# Designing a nanobody against a RES family NAD+ phosphorylase

Target, a RES family NAD+ phosphorylase from Streptomyces (possibly a single domain): MTSNLPPRDPYELMDFPSVTWEDPQVAFRIHLADNEAAYFGDRGIYRFDAPHWLTGRQRYGTCYLAQSPVGAFLETLGEIRPLAAHLVNERVISELVPSEPFKIADLTDESVVGRYGIFGDLSAGDDYALTQEWGAALQQAGFQGVQYRASHHPQLNETSIALFGPAGVNRDLLKYLKDDGEPEPIYRSLLEEVRDRFDVEVIPAVAW

Starting nanobody, numbered sequentially along the chain: EVQLVESGGGLVQAGGSLRLSCVASGIDLYLSINAWYRQPPGNERDWVATIRGDSTNYADSVKGRFTVSRDNAKNTLYLQMNSLEPEDTATYYCWDDLLEIWGQGTLVTVSS

In silico complex, binder last:
């Protein structure tokens, strides 16, 4: 079985397949109500976060966005069993468009397989060290993010974007689809959809 | 009330061992990604270790000396620290990704 290799020198990746993410292409983010939607995390724990060796001024943050509300829910909460109601109630959903065009490296492009040392879906593994190294190499090659398959829910057949930016809140990079838009509570219809289609059921929290 | 509470810190001589604990209430730790960070005096908070399911990762400076683990029945995250060095002196924090909260920290002082 052939494993995906670490990324090559960023200069060898400048021709990597890409898409442009631009207004009015909407994306969705489920996040804690107390947090900004345009928060770019740098803790190094998620699949395309900056690797831990990248420190100081060059350490970027990553903001994760989905193609649909269902995709955002499944990526955030879809694998948690049992799913306690307070986890849902603490979160909101934001409908966002990019403030400027972003050049996104496309890990889902079929031409990537068999090239660059990639032999299968990079985003499918549980060892995030490899995907974080790839994210860093692509960021250094000039890409502003990566597009990847939502690997834990292949039946959804959707992609997600990991957008790179300065660590912290960046309101100038993402804007709400609606001019006076705000985060909204997770829709009741979304909860019904994930229950019905993906067997994700919210249960009352147990007091500790 | 949801919270994380670290304990087990203290004064130890170089070469010694300590086990830190982080007890969670309001969430089951096995559902989330947990991490240990440390903040040396006068410095920024540095990543130490992450546990996700059965997968663990460590900072190079602690690899082979520190072990992160979880006891799901006790809803407790552990950091076993062996072969301690003065450079390990720091306040140690646990972190949970679903809640995006820190514990209050527990101070570890390693004397030479």
């Amino acid at each position: 079985m052939t494993s995906n290799l670490p990324p090559r020198d960023p200069y060898e990746l400048m021709d990597f397949p890409s898409v442009t993410w631009e207004d009015p292409q909407v994306a969705f983010r489920i996040h804690l109500a107390d947090n900004e939607a345009a928060y770019f995390g740098d803790r190094g724990i998620y699949r395309f976060d900056a690797p831990h060796w990248l420190t100081g001024r060059q350490r970027y943050g990553t903001c994760y966005l989905a193609q649909s509300p269902v995709g955002a829910f499944l990526e955030t909460l879809g694998e948690i069993r049992p799913l306690a109601a307070h986890l849902v109630n603490e979160r909101v959903i934001s409908e966002l468009v990019p403030s400027e065009p972003f050049k996104i490296a496309d890990l889902t492009d079929e031409s990537v397989v068999g090239r660059y040392g990639i032999f299968g879906d990079l985003s499918a593994g549980d060892d995030y060290a490899l995907t974080q190294e790839w994210g860093a190499a692509l960021q250094q090659a000039g890409f502003q993010g990566v597009q990847y398959r939502a690997s834990h829910h292949p039946q959804l057949n959707e992609t997600s974007i990991a957008l790179f930016g300065p660590a912290g809140v960046n309101r100038d990079l993402l804007k709400y689809l609606k001019d006076d838009g705000e985060p909204e509570p997770i829709y009741r219809s979304l909860l019904e959809e994930v229950r019905d289609r993906f067997d994700v059921e919210v249960i009352p929290a147990v007091a500790w | 009330e949801v919270q994380l509470v670290e304990s087990g810190g203290g004064l130890v001589q170089a070469g010694g061992s300590l086990r830190l604990s982080c007890v969670a209430s309001g969430i089951d730790l096995y559902l989330s990604i947990n991490a240990w960070y440390r903040q040396p005096p006068g410095n920024e908070r540095d990543w130490v270790a992450t546990i996700r399911g059965d997968s663990t990762n460590y900072a190079d400076s602690v690899k082979g000396r520190f072990t992160v683990s979880r006891d799901n029945a006790k809803n407790t995250l552990y950091l076993q620290m062996n072969s301690l060095e003065p450079e390990d002196t720091a306040t140690y924090y646990c972190w949970d990704d679903l809640l995006e909260i820190w514990g209050q920290g527990t101070l570890v002082t390693v004397s030479s």

Every structure and outcome here comes from prediction, and no binding has been tested in an experiment.

1. The candidate swaps Y to D at position 30 in CDR1 and L to F at position 98 in CDR3. It underperforms the starting design by a wide margin in silico. Originally, binder Y30 grazes target R81 and P82, while binder L98 rests against target I80 and L87 and hydrogen-bonds to R91 through its backbone. The candidate cannot be placed reliably on the target. A bulky ring may crowd the leucine's site, but the swaps cannot be judged separately. The starting design remains the incumbent, the best so far.

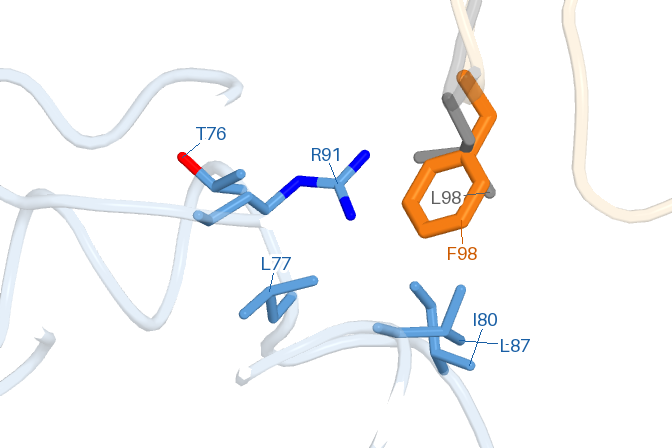
L to F at position 98 near target I80, L87 and R91, with the old side chain gray, the new one orange and target residues blue. Here and below, any dashes link polar atoms that lie close in one sampled model; the text counts only contacts that most of the models share.

2. With L to F at position 29 in CDR1, the candidate outperforms the incumbent in silico. Neither side chain makes lasting contact with the target, so the contacts do not explain the gain. The larger ring might support the loop's shape. F29 is carried forward.

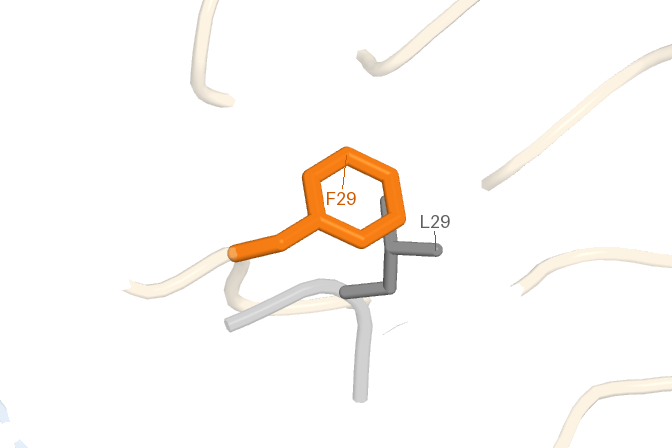
L to F at position 29, with the old binder overlaid on the new pose and no target residue near enough to draw.

3. Y to D at position 30 is paired with L to I at position 98, and the candidate underperforms. The incumbent's Y30 lies against target P82, a contact that aspartate gives up. Binder I98 keeps target I80 and the backbone bond to R91 but loses L87. Both swaps remove nonpolar contact, so either could be responsible, and neither is kept.

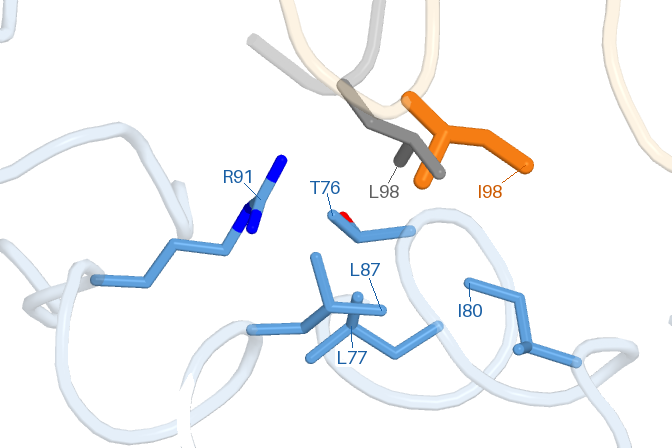
L to I at position 98, beside target I80, L87 and R91.

4. The swaps are T to N at position 50 in CDR2 and L to S at position 98. This candidate underperforms badly. Binder N50 sits more closely against target I45 than threonine does, but S98 retains only I80, losing L87 and the bond to R91. The pose also moves: binder I33 trades target Y46 for Y128, binder R52 trades its hydrogen bond with the target D126 backbone for bonds to Y128 and H152, and binder E100 leaves target L32. Serine may be too small and polar to anchor CDR3, though N50 could contribute. The incumbent stays.

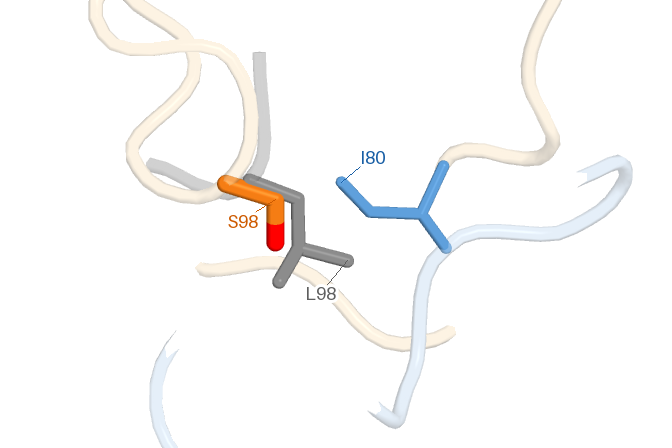
L to S at position 98 near target I80, with the old binder overlaid on the new pose.

5. Combining T to S at position 50 with E to A at position 100 in CDR3 gives a candidate that underperforms. Position 50 only brushes target I45 with either residue. Binder E100 lies along target L32 and hydrogen-bonds to N35, whereas alanine has no polar group and hardly reaches L32. That loss is the likelier cause, although it is not isolated. Both swaps are dropped.

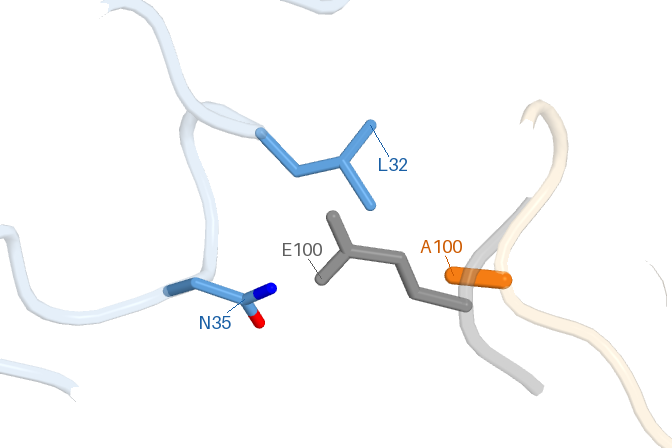
E to A at position 100, beside target L32 and N35.

6. A single swap, D to Y at position 97 in CDR3, underperforms severely. Binder D97 hydrogen-bonds to target Y46, and with tyrosine in its place the prediction finds no dependable binding mode. Here the loss belongs to one position, and it suggests that a large neutral ring cannot stand in for this compact acid. D97 stays.

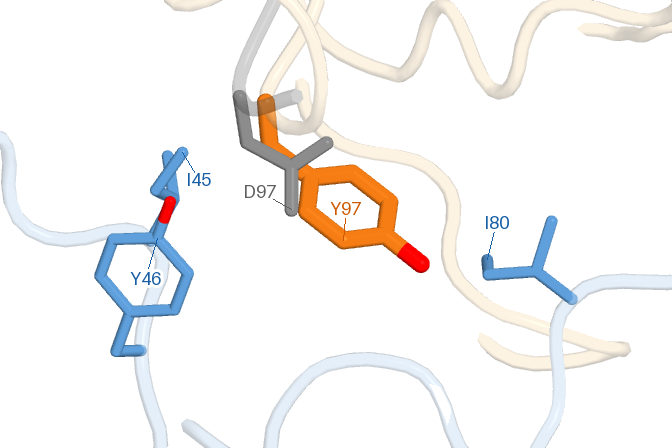
D to Y at position 97, near target I45, Y46 and I80.

7. Changing R to K at position 52 in CDR2 makes the candidate underperform. Binder R52 hydrogen-bonds to the backbone of target D126 and lies against Y128. Lysine instead forms a salt bridge with D126 and a hydrogen bond to Y128. These look attractive, but they may not make up for the flat guanidinium group that arginine can lay against a ring. Keeping the charge is not enough, and R52 remains.

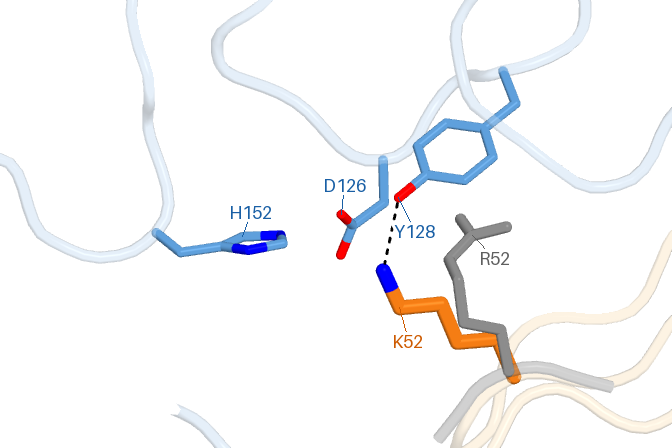
R to K at position 52, among target D126, Y128 and H152.

8. The swap S to Q at position 32 in CDR1 performs about level with the incumbent. Serine just reaches target I80, while the longer glutamine settles against it, and binder T50 closes on target I45. Added contact does not necessarily improve a design, perhaps because a polar amide gains little beside a hydrophobic side chain. The swap is not adopted.

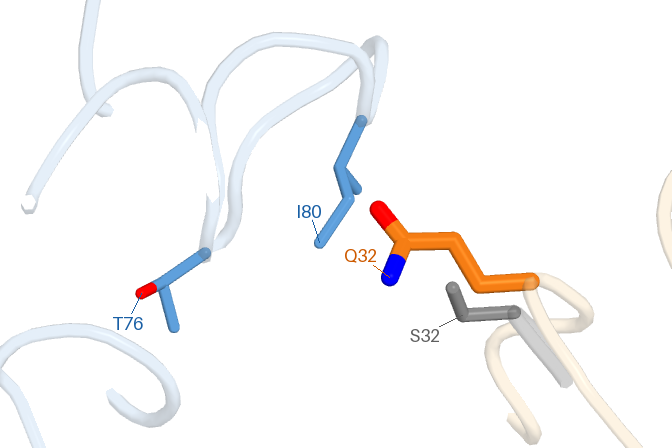
S to Q at position 32, beside target T76 and I80.

9. This candidate swaps L to N at position 31, D to R at position 54, W to M at position 95 and L to M at position 99. It outperforms the incumbent. In CDR1, binder L31 has no persistent contact in the incumbent, whereas N31 meets target I80 and hydrogen-bonds to the R81 backbone. An amide suits such exposed loop backbone. Position 54 in CDR2 stays out of contact.

In CDR3, replacing W95 with methionine moves the contact from target R43 to I45, and M99 skims target L87, E90 and R91 as well as the L32 that leucine grazes. Binder D97 gains a salt bridge with target R43 and contact with I45, possibly because the smaller M95 leaves room, while binder R52 loses its bond to target D126. No single swap can take the credit, and all four are carried forward.

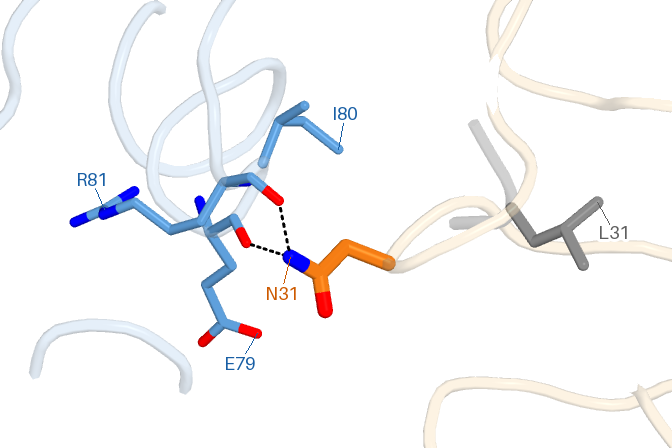
L to N at position 31 near target E79, I80 and R81, with the old binder overlaid on the new pose.

10. Y to E at position 30 comes with N to D at position 57 in CDR2, and the pair outperforms the incumbent. Binder Y30 rests on target R81 and P82, and binder N57 lightly touches target D126, but neither replacement holds a contact. The only gain is binder M99 settling against target E90, so the contacts explain little. Both swaps enter the incumbent.

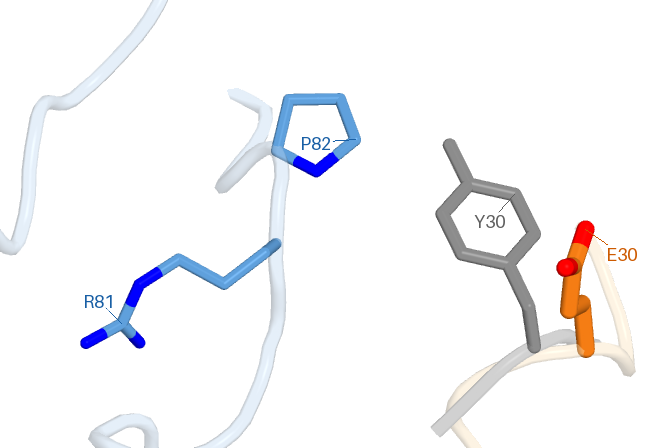
Y to E at position 30, near target R81 and P82.

11. With N to K at position 31, the candidate underperforms. Like asparagine, lysine touches target I80, and it makes a hydrogen bond to the R81 backbone that the current incumbent lacks. Elsewhere, binder I33 gains target Y46, while framework W102 of the binder loses target R43. That loss, or a positive charge placed near target R81, may outweigh the gains. N31 is retained.

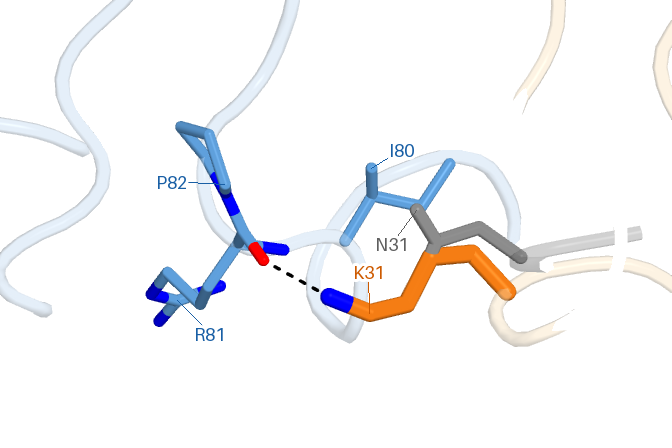
N to K at position 31, beside target I80, R81 and P82.

12. Swapping D to E at position 97 and M to H at position 99 yields a candidate that underperforms. Binder E97 preserves the contacts with target I45 and Y46, including the hydrogen bond, but loses the salt bridge to R43. Binder H99 leans on target L87 in place of E90. Glutamate's extra carbon may misalign the charge, although the histidine could also matter. Neither swap is kept.

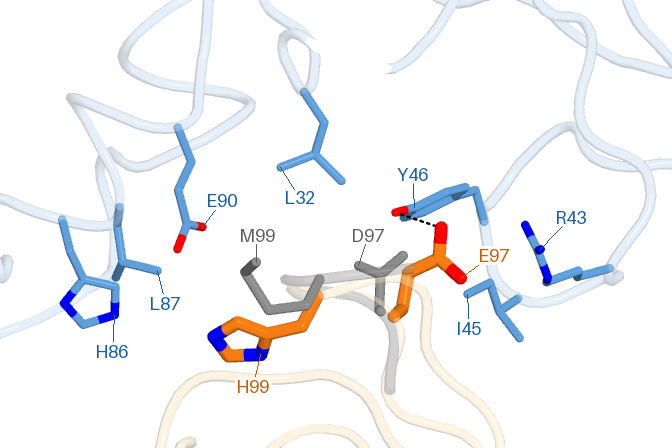
D to E at position 97 and M to H at position 99, among target R43, I45, Y46, L87 and E90.

13. The candidate carries R to I at position 52 and D to N at position 97, and it underperforms by a large margin. In the incumbent, binder R52 hydrogen-bonds to the target I45 backbone and lies against Y128; isoleucine does neither. Binder N97 still hydrogen-bonds to target R43 and Y46 but, being neutral, cannot form a salt bridge. Binder E100 pairs with target R43 instead, binder W102 leaves it, and binder N31 exchanges target I80 for a bond to the R81 backbone. This rearrangement apparently cannot replace what is lost, and the incumbent stands.

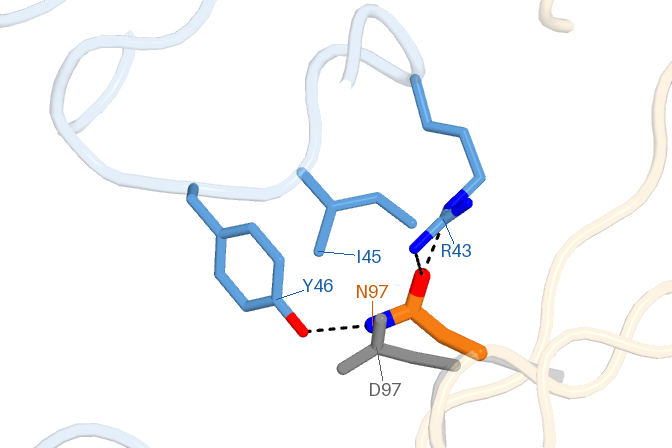
D to N at position 97, beside target R43, I45 and Y46.

14. I to R at position 27 and E to Y at position 30, both in CDR1, together outperform the incumbent. Neither old residue holds the target. Binder R27 now lies against target H86, hydrogen-bonds to it and forms a salt bridge with E90 on the same helix. The restored Y30 spreads across target P82, A84, H86 and L87 and also hydrogen-bonds to H86. Binder N31 gains bonds to the backbone of target E79 and R81, and binder I33 gains target Y46, while binder M99 releases target E90. A long cation and a ring with a hydroxyl seem well matched to this partly acidic, partly nonpolar surface. Both are carried forward.

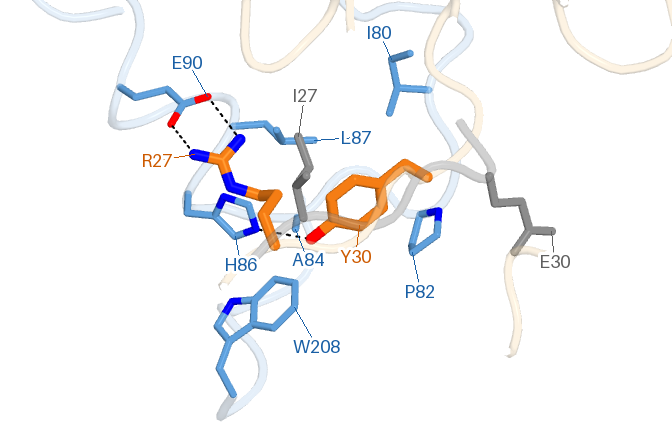
E to Y at position 30 and I to R at position 27, with target P82, A84, H86, L87 and E90.

15. With R to T at position 27 and Y to E at position 30, the candidate underperforms. Both positions lose hold of the target, including H86, and binder N31 loses its bonds to the backbone of target E79 and R81. Since E30 also appears in successful candidate 10, tyrosine's value probably depends on its neighbors, particularly binder R27. The incumbent is unchanged.

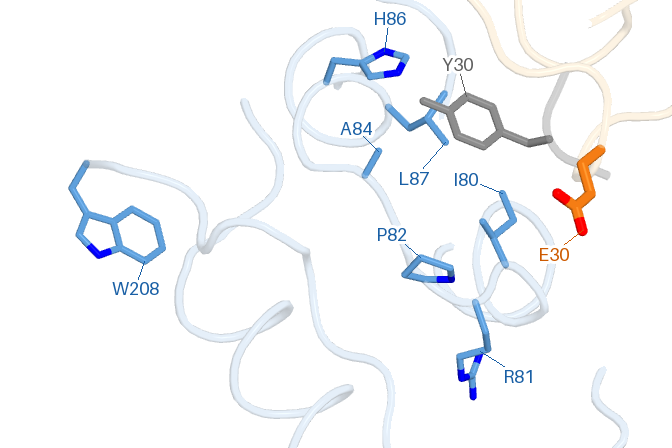
Y to E at position 30, near target P82, A84, H86 and L87.

16. The swaps are Y to F at position 30, D to N at position 96, D to Y at position 97 and E to K at position 100. The candidate underperforms heavily, and its placement is too uncertain to assign contacts. It removes the binder hydroxyl that can bond to target H86, along with CDR3 acids that graze target R43 (D96), pair with it (D97) and bond to target N35 (E100). Tyrosine at 97 is damaging alone in candidate 6, so the other swaps cannot be judged. None is kept.

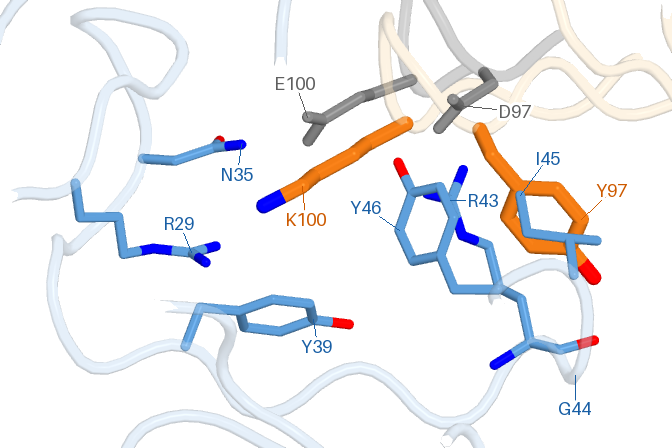
D to Y at position 97 and E to K at position 100 near target N35, R43, I45 and Y46, with the variant overlaid on the earlier pose.

17. R to Q at position 52, together with L to V at position 98, underperforms by a long way. Binder Q52 loses the bond to the target I45 backbone and only skims Y128. Binder V98 keeps target I80 and the bond to R91, and even touches L87, yet binder Y30 loses target A84 and H86. Losing arginine is a plausible cause, given candidate 7, but valine may also disturb the neighboring CDR1. Both swaps are discarded.

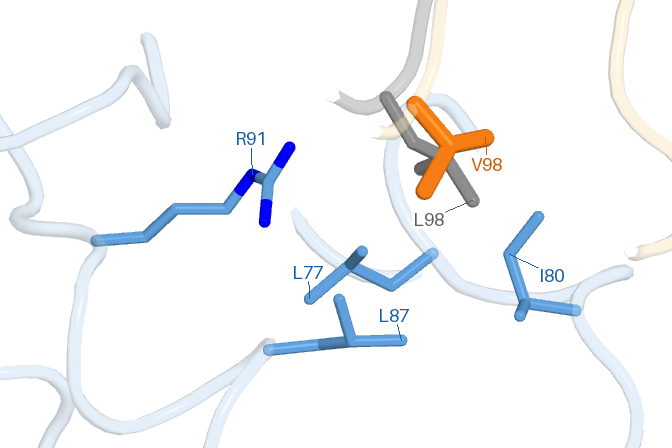
L to V at position 98, among target L77, I80, L87 and R91.

Candidate 14 is the best design overall and far outperforms the start in silico, with a confidently predicted interface. It carries R27, F29, N31, R54, D57, M95 and M99, with the original Y30 restored.

Final sequence: EVQLVESGGGLVQAGGSLRLSCVASGRDFYNSINAWYRQPPGNERDWVATIRGRSTDYADSVKGRFTVSRDNAKNTLYLQMNSLEPEDTATYYCMDDLMEIWGQGTLVTVSS

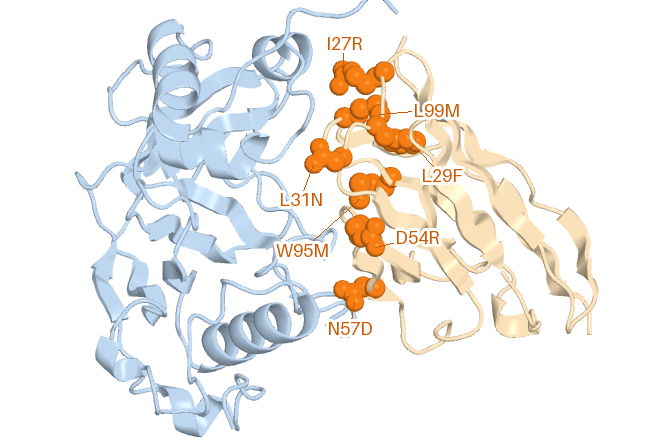
The final complex, with the target pale blue, the binder pale orange and side chains that differ from the start as orange spheres.

Against this target, the predictions favor a short acid in CDR3, binder D97, facing the target's R43, I45 and Y46 loop, with binder I33, Y37, M95 and W102 also meeting that loop. They favor leucine at binder position 98 against target I80, and glutamate at 100 reaching target L32 and N35. In CDR2, they favor arginine at 52, spanning the target I45 backbone and Y128. In CDR1, the preferred combination is R27 and Y30 on the target's H86 to E90 helix, with the small amide of N31 bonding to the backbone of target E79 and R81. Phenylalanine at binder position 29 helps without touching the target.

The clearest swaps to avoid in the binder are tyrosine at 97 and lysine at 31 or 52, each unfavorable on its own. Every other replacement tried at 52, 97, 98 or 100 also underperforms, though always alongside other swaps, so those warnings are less certain.